# Side-chain edits in a minibinder against bacterial dihydrofolate reductase

The target was a bacterial dihydrofolate reductase, the enzyme that reduces dihydrofolate to tetrahydrofolate.

Target sequence: MSIELIWAQDYNGGIGKKGKLPWHIPEDLINFKKITTGHPIIMGRKTWDSLPFKPLPGRSNIVLSSRKINNIEVYNSVDDCLKMVNKKMPPKIFVIGGQSVYESFFQKASVLHLTLVHQKIKNIDTFFPVSLKEIEKKFNKIRTVSISKKATYSRWEPINKNPLS

Starting binder, 73 residues: MKKLENFTDDDLRRVAFFFAIKFNDELLDEVHDLLVKADSMSEEEYKKKEKALVMKIKKAIEKEIKRREKEAQ

The two are predicted to dock like this:
């Protein structure tokens, strides 16, 4: 099972402002849908609450929270979440935010999907928990694609993968 | 969900594109078509077409909200 993180950030690691995305980049939403459709998505309660329309179709929506949500799969710990999700043996799972959930899964990640937003955003209040410098110490950028004039997507994989071959 | 009439133009645009891309394949195609053609039109032409598309999506969102409310009863 591949644990994959997907997010968009500005140059300084900003991912949110007042509980919502601080930019409007439709191409990032299209890229997100292409990458995650057909696979489970894991998010924190704040990220769930921020979705203007939910659940996201074509994907198992899973929320990390101490509170139940009607008709939604909820776990109160990463370990319980992974134990239960892994029973279905999905080839990939995607962690989609927020800050604390990215932090909880980062050491377990086998792929990072990073969209760098080419905009200066004032008053960012939420950040990706690991700096680009720290990511570069542990991961190689495998592929980069300009998805619009305002954003660049890149796929990252660990520098020293454990070979099981 | 908030009533759409209380959204700023910026918020309405964001929610509309989110809905179109994530929830409706026909509207996704229209969004994609607008984005591909953006470089071939002026900023004024783009904004006018974007606003028209956002209003079309708004009607689709209102229909979907009513459908969900009916199912919840």
């Amino acid at each position: 099972m591949s644990i994959e993180l997907i997010w968009a950030q500005d140059y300084n690691g900003g991912i949110g402002k007042k509980g919502k995305l601080p930019w409007h980049i439709p191409e990032d939403l299209i890229n997100f849908k292409k990458i995650t459709t057909g696979h489970p998505i894991i998010m924190g309660r704040k990220t769930w609450d921020s979705l203007p329309f939910k659940p996201l179709p074509g994907r198992s929506n899973i929320v990390l929270s101490s509170r139940k949500i009607n008709n939604i799969e909820v776990y109160n710990s990463v370990d319980d979440c992974l134990k239960m999700v892994n029973k279905k043996m999905p080839p990939k799972i995607f962690v989609i935010g927020g800050q604390s959930v990215y932090e909880s899964f980062f050491q377990k990640a086998s792929v990072l999907h990073l969209t760098l937003v080419h905009q200066k955003i004032k008053n960012i209040d939420t950040f990706f928990p690991v700096s680009l410098k720290e990511i570069e110490k542990k991961f190689n950028k495998i592929r980069t694609v300009s998805i619009s004039k305002k954003a660049t997507y890149s796929r990252w994989e660990p520098i020293n993968k454990n070979p099981l071959s | 969900m908030k009533k759409l009439e209380n959204f700023t133009d910026d918020d309405l645009r964001r929610v509309a594109f989110f809905f179109a891309i994530k929830f409706n394949d026909e509207l996704l195609d229209e969004v994609h078509d607008l984005l591909v053609k953006a470089d071939s039109m002026s900023e004024e032409e783009y904004k006018k077409k974007e606003k028209a598309l956002v209003m079309k999506i708004k009607k689709a969102i209102e229909k979907e909200i009513k459908r969900r409310e009916k199912e919840a009863q």

The site took in a target helix running from about Pro26 to Lys34, the loop leading into it, and a second loop carrying Pro52, Phe53 and Leu56. Much of this surface was nonpolar, with several lysines and Arg59 adding positive charge.

Every structure and every effect on binding described here came from computation, not experiment. Each variant carried one edit and was compared with the template, meaning the best design up to that point, initially the starting binder.

## Helix 2 beside the target's Lys33

The first variant had tyrosine in place of Asp25, a residue on the binder's second helix that formed a salt bridge with the target's Lys33. With tyrosine swapped in, the design ended up a weaker binder in the prediction. It had no reliable pose from which to read new contacts, but a neutral ring cannot replace a charge pair, which was the likely cost.

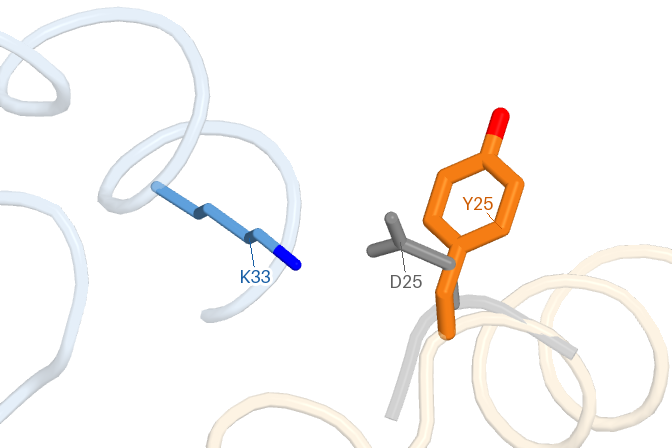
Tyrosine (orange) in place of binder Asp25 (gray), laid onto the template's pose, with the target's Lys33 in blue. Only one of the repeated predictions is pictured each time, with dashes for its possible hydrogen bonds; some don't hold up in repeat predictions, and the text doesn't count them.

## The aromatic pair on helix 1

Next came arginine in place of the binder's Phe17, whose ring rested against the target's His24 and Pro26. I'd call this edit a loser for predicted binding. The variant could not be placed with confidence, and my inference is that a flexible, charged chain made a poor substitute for a flat face against those two rings.

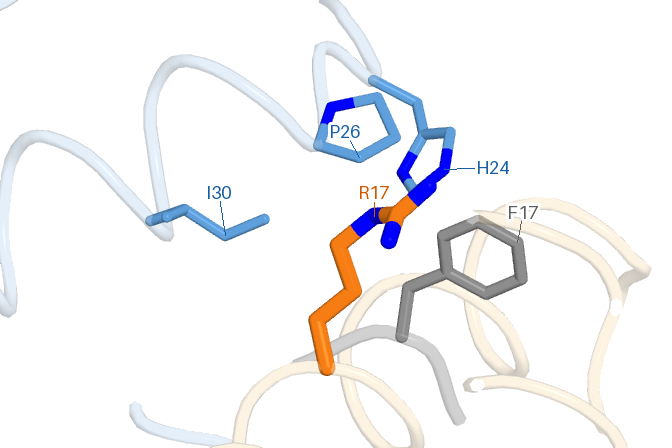
Arginine in place of binder Phe17, with the target's His24, Pro26 and Ile30.

One position along, alanine went in place of Phe18, which touched Pro52, Phe53 and Leu56 on the target. With this edit, the complex was predicted to form less readily. No trustworthy pose emerged, though a lone methyl group would presumably leave most of that hydrophobic patch uncovered.

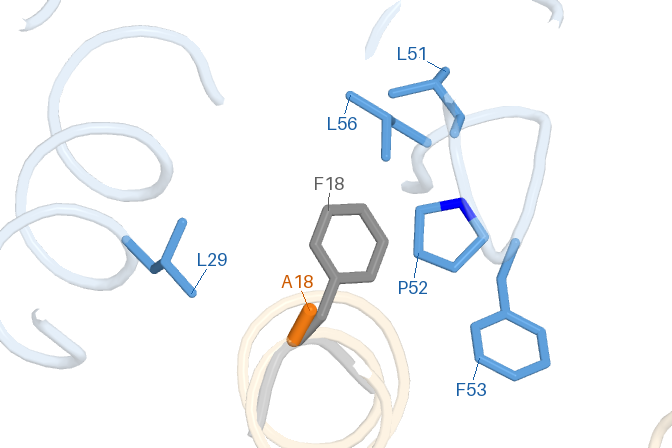
Alanine in place of binder Phe18, with the target's Leu29, Leu51, Pro52, Phe53 and Leu56.

Another variant put glutamate in place of Phe17, the binder's ring against target His24 and Pro26. Once glutamate was introduced, the design became a weaker binder by the computation, and its position on the target was uncertain. Since both charges had now fared poorly here, losing the ring seemed more important than the sign of the charge.

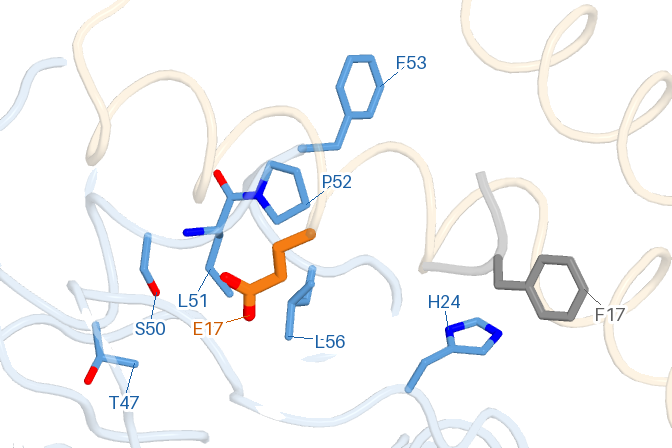
Glutamate in place of binder Phe17, laid onto the template's pose, with target residues including His24, Pro52 and Phe53.

Valine in place of Phe18 offered a small, branched hydrocarbon where the ring had met the target's Pro52, Phe53 and Leu56. The swap left the design a weaker predicted binder, with no dependable pose. Valine was probably too short to span the patch, however greasy it was.

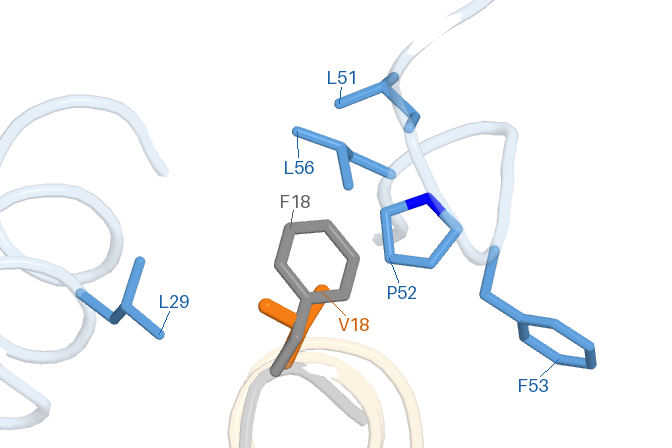
Valine in place of binder Phe18, overlaid on the template's pose, with target residues including Pro52, Phe53 and Leu56.

Leucine in place of Phe17 put an aliphatic side chain at the binder's contact with target His24 and Pro26. I'd count it a loser for modelled binding. Its contacts could not be read reliably, but together with arginine and glutamate it suggested that this position needed the shape of a ring as well as nonpolar character. The starting binder remained the template.

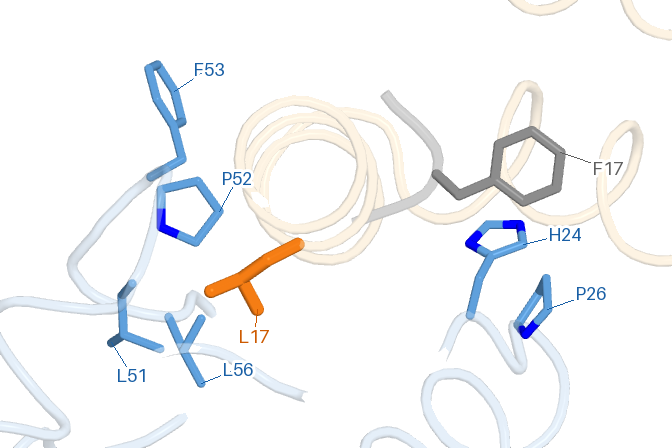
Leucine in place of binder Phe17, overlaid on the template's pose, with target residues including His24 and Pro26.

## Contacts along the target helix and its neighboring loops

On the binder's second helix, glutamate went in place of His32, which only grazed the target's Ile30. After this edit, the complex was expected to form far more readily. Glu32 lay against Ile30 and made a salt bridge with the target's Lys34, while the binder's Leu28 gained a contact with target Lys33. The likely reason was that an acid suited this lysine-rich stretch of helix. The variant became the template, and Glu32 was carried forward.

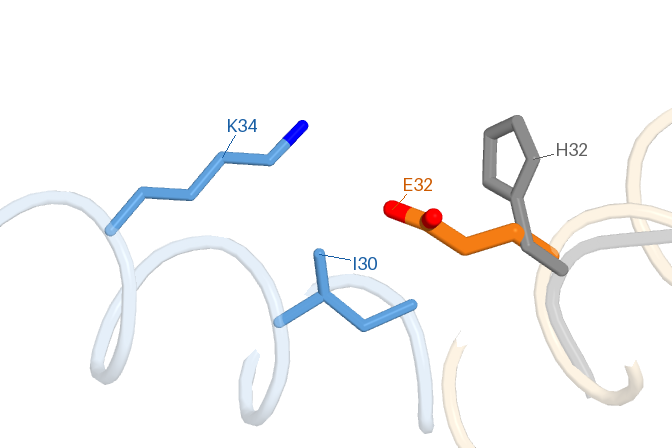
Glutamate in place of binder His32, with the target's Ile30 and Lys34.

In the new template, the binder's Phe18 touched target Leu51 as well as Pro52, Phe53 and Leu56. Once arginine was introduced in place of Phe18, the design became a far weaker binder in the prediction. No pose was convincing. Arginine had the length that alanine and valine lacked, but burying its charge in a hydrophobic patch would probably be expensive.

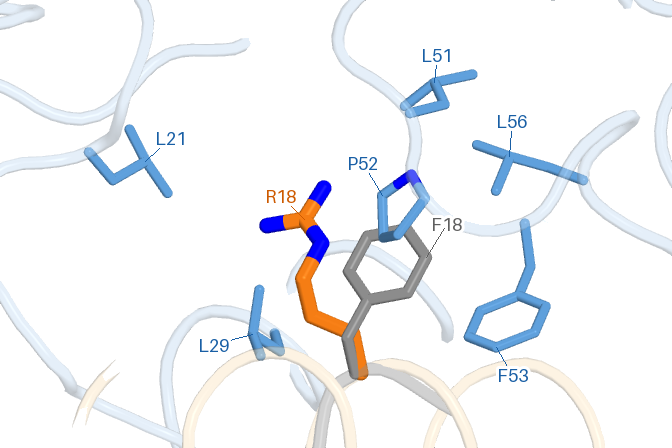
Arginine in place of binder Phe18, with target residues including Leu51, Pro52, Phe53 and Leu56.

Valine then went in place of Glu32, the binder residue that leaned on target Ile30 and paired with Lys34. With valine swapped in, predicted binding ended up much weaker, and the binder's placement was doubtful. Neither valine nor the original histidine offered a negative charge, which pointed to the salt bridge as glutamate's main contribution.

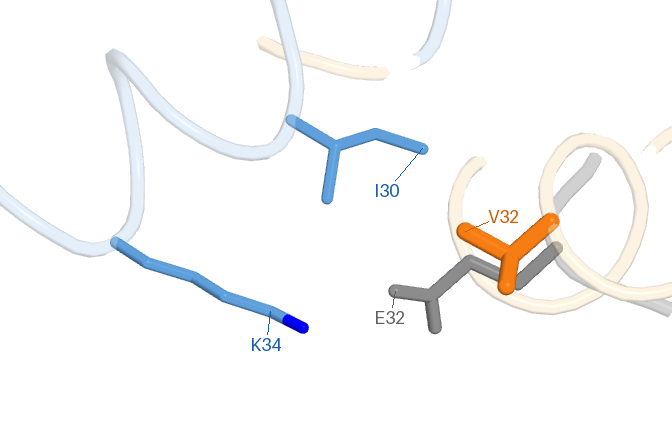
Valine in place of binder Glu32, laid onto the template's pose, with the target's Ile30 and Lys34.

Back on helix 1, tryptophan went in place of Arg14, which hydrogen-bonded to the backbone of target Trp23 and rested on His24. I'd call this one a heavy loser for computed binding. Trp14 touched the target's Leu21, His24 and Leu29, while the binder's Phe18 gained target Leu29 and lost Leu51. The backbone hydrogen bond was gone, and the bulky indole may have disturbed how the helix sat, but the contacts alone did not explain so large a drop.

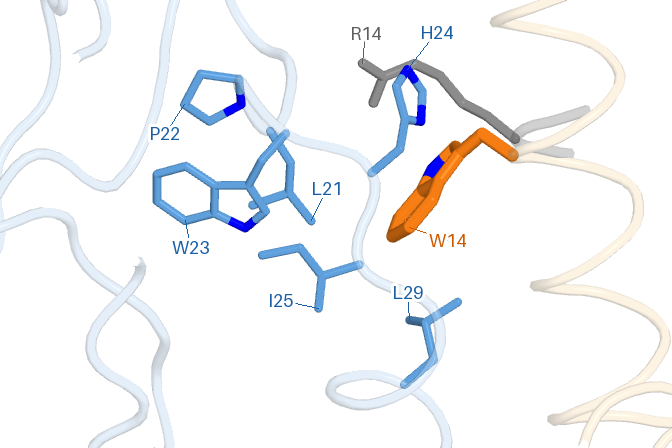
Tryptophan in place of binder Arg14, with target residues including Leu21, Trp23, His24 and Leu29.

Valine in place of Phe18 was also tried on the Glu32 template, where the ring covered target Leu51, Pro52, Phe53 and Leu56. With that edit, the complex was predicted to form far less readily, and no reliable arrangement was found. The added salt bridge on helix 2 apparently could not make up for a missing ring on helix 1.

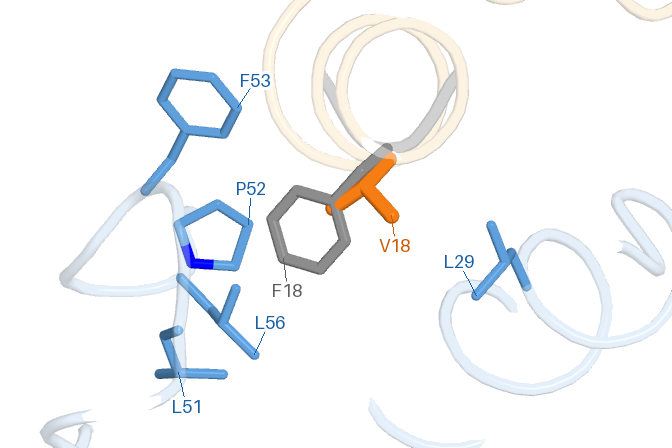
Valine in place of binder Phe18, with the target's Leu29, Leu51, Pro52, Phe53 and Leu56.

The binder's Ile21 nestled among Pro26, Leu29 and Ile30 of the target helix, and its backbone hydrogen-bonded to target Lys33. Once tyrosine was put in place of Ile21, the design became a much weaker binder as modelled. Without a firm pose I can only infer the cause: a long ring with a polar tip probably did not fit a space suited to compact isoleucine.

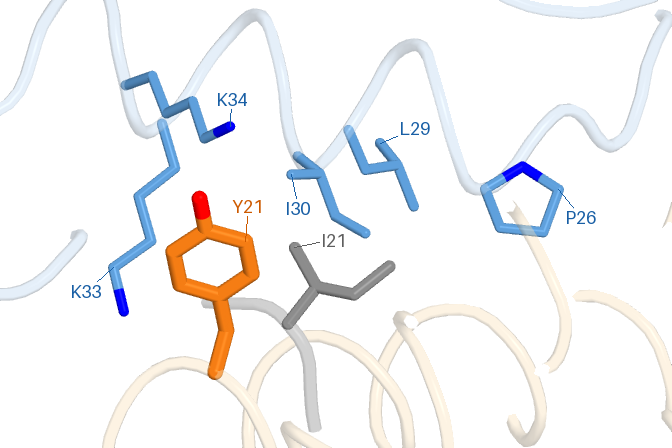
Tyrosine in place of binder Ile21, with the target's Pro26, Leu29, Ile30, Lys33 and Lys34.

Glutamine in place of Val31 changed a helix 2 residue that just brushed the target's Ile30. That swap left the design a far weaker predicted binder, with no credible pose. So light a contact did not account for the result. Valine may have helped hold the binder's own helices together, though that is a guess.

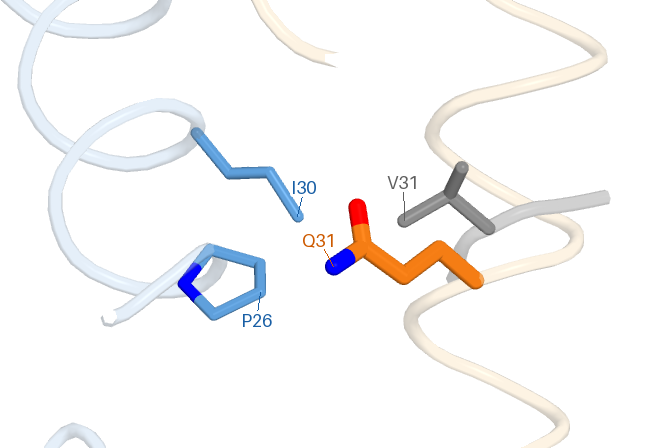
Glutamine in place of binder Val31, overlaid on the template's pose, with the target's Pro26 and Ile30.

## The target loop around Phe53 and Lys54

On the binder's third helix, glutamate went in place of Arg68, which hydrogen-bonded to the backbone of target Lys54. I'd mark it a loser for predicted binding. Glu68 made no lasting contact with the target, and the bridge from binder Glu32 to target Lys34 disappeared too. A likely factor was that glutamate cannot donate a hydrogen bond to a backbone carbonyl as arginine can. Having a target lysine nearby was not enough to make an acid useful.

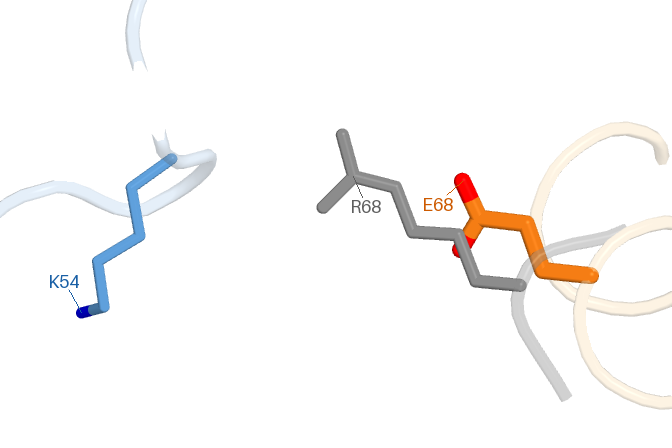
Glutamate in place of binder Arg68, with the target's Lys54.

Histidine in place of Phe23 altered a binder ring that lay across target Phe53, Leu56 and Pro57. With this edit, the complex was computed to form far less readily. The pose was too uncertain to interpret, but the smaller, more polar imidazole was presumably a poor partner for those nonpolar side chains.

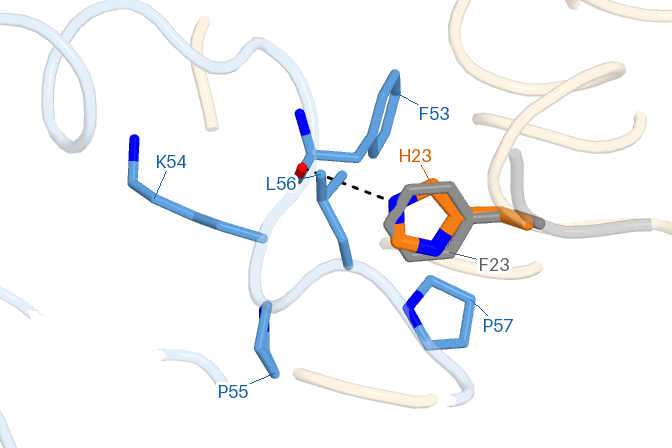
Histidine in place of binder Phe23, with the target loop from Phe53 to Pro57.

## The polar positions on helix 1

The binder's Lys22 ran along target Leu29, Phe32 and Leu56, with its positive charge close to that of target Arg59. Once glutamine was introduced in place of Lys22, the design became a far tighter binder in the prediction. Gln22 kept the Leu56 contact and hydrogen-bonded to both Arg59 and the backbone of Leu29. The gain probably came from relieving the repulsion with a neutral side chain that could still make hydrogen bonds. This variant, carrying Gln22 and Glu32, became the template.

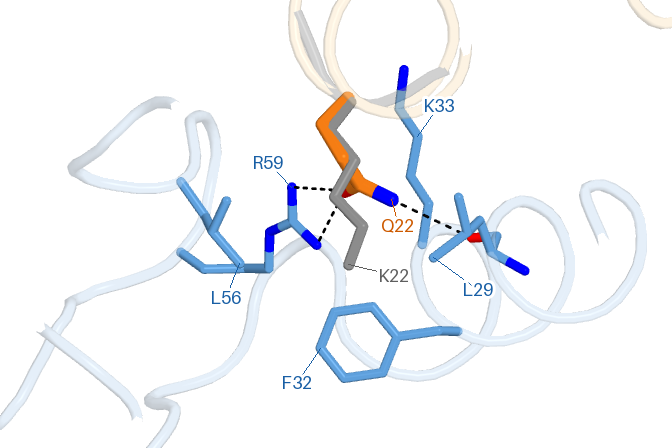
Glutamine in place of binder Lys22, with the target's Leu29, Phe32, Lys33, Leu56 and Arg59.

Valine went in place of Arg14, which in this template hydrogen-bonded to the backbones of target Leu21 and Trp23 and touched His24. With valine swapped in, the design was predicted to bind about as well as the template. Val14 kept only the His24 contact, and the salt bridge from binder Asp11 to target Lys20 was lost. Those polar contacts apparently added little net benefit, so tryptophan's cost on the earlier template more likely came from its bulk. The template kept Arg14.

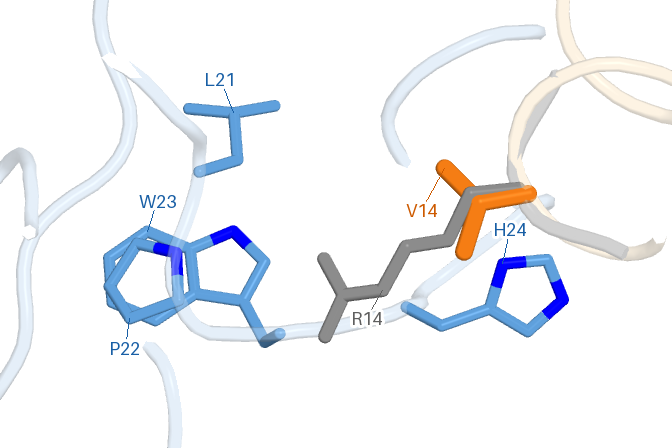
Valine in place of binder Arg14, with the target's Leu21, Pro22, Trp23 and His24.

Tyrosine in place of Gln22 replaced the binder residue that touched target Leu56 and hydrogen-bonded to Arg59 and the Leu29 backbone. I'd call it neutral for predicted binding. Tyr22 kept the backbone hydrogen bond, lost the one to Arg59, and lay against target Leu29, Phe32, Lys33 and Leu56. Extra packing may have offset the lost bond, and both residues spared Arg59 a neighboring positive charge. Gln22 stayed in the template.

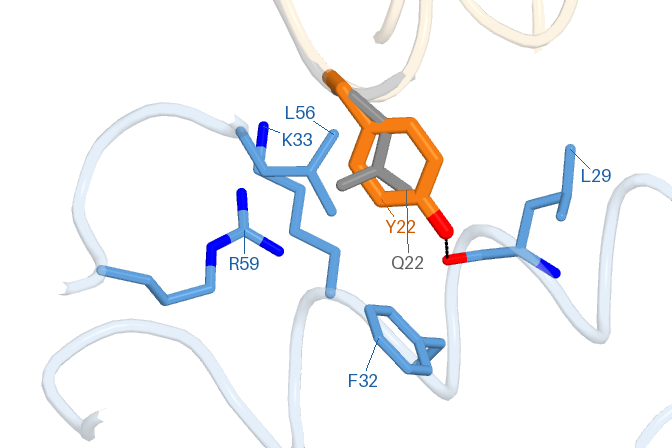
Tyrosine in place of binder Gln22, with the target's Leu29, Phe32, Lys33, Leu56 and Arg59.

## The interface as a whole

The best design overall had glutamine in place of Lys22 and glutamate in place of His32. Its predicted binding was far better than the starting binder's, and its interface was modelled with confidence.

Final binder sequence: MKKLENFTDDDLRRVAFFFAIQFNDELLDEVEDLLVKADSMSEEEYKKKEKALVMKIKKAIEKEIKRREKEAQ

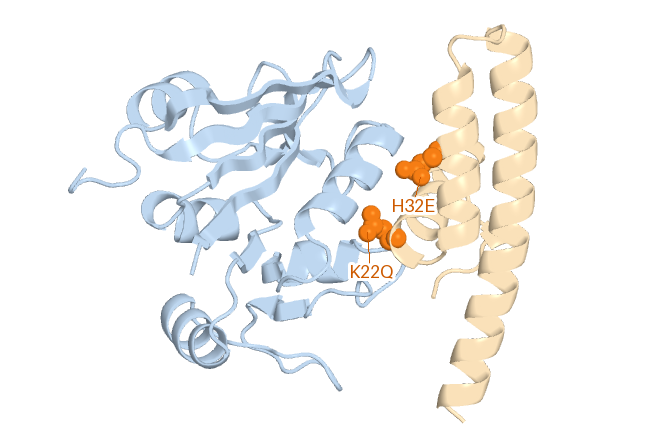
The whole final complex, with the target in pale blue, the binder in pale orange and the binder's Gln22 and Glu32 as orange spheres.

For this target, the predictions favored a hydrophobic face on the binder's first helix. Phe17 met target His24 and Pro26, Phe18 and Phe23 covered the target loop around Phe53 and Leu56, and compact Ile21 fitted against the target helix. Every replacement tried at these positions lowered predicted binding.

Around that face, they favored side chains suited to the target's positive charges: acids at binder positions 25 and 32 for target Lys33 and Lys34, and a neutral hydrogen-bonding residue, glutamine or tyrosine, at position 22 beside target Arg59. The binder's Val31 and Arg68 were each preferred to the one alternative tried, while position 14 accepted arginine or valine.

The things to avoid in the binder, going by the predictions, were a positive charge at 22, smaller or more polar substitutes for the phenylalanines at 17, 18 and 23, bulky rings at 14 or 21, glutamine at 31, an acid at 68, and the loss of either acid facing the target's helix lysines.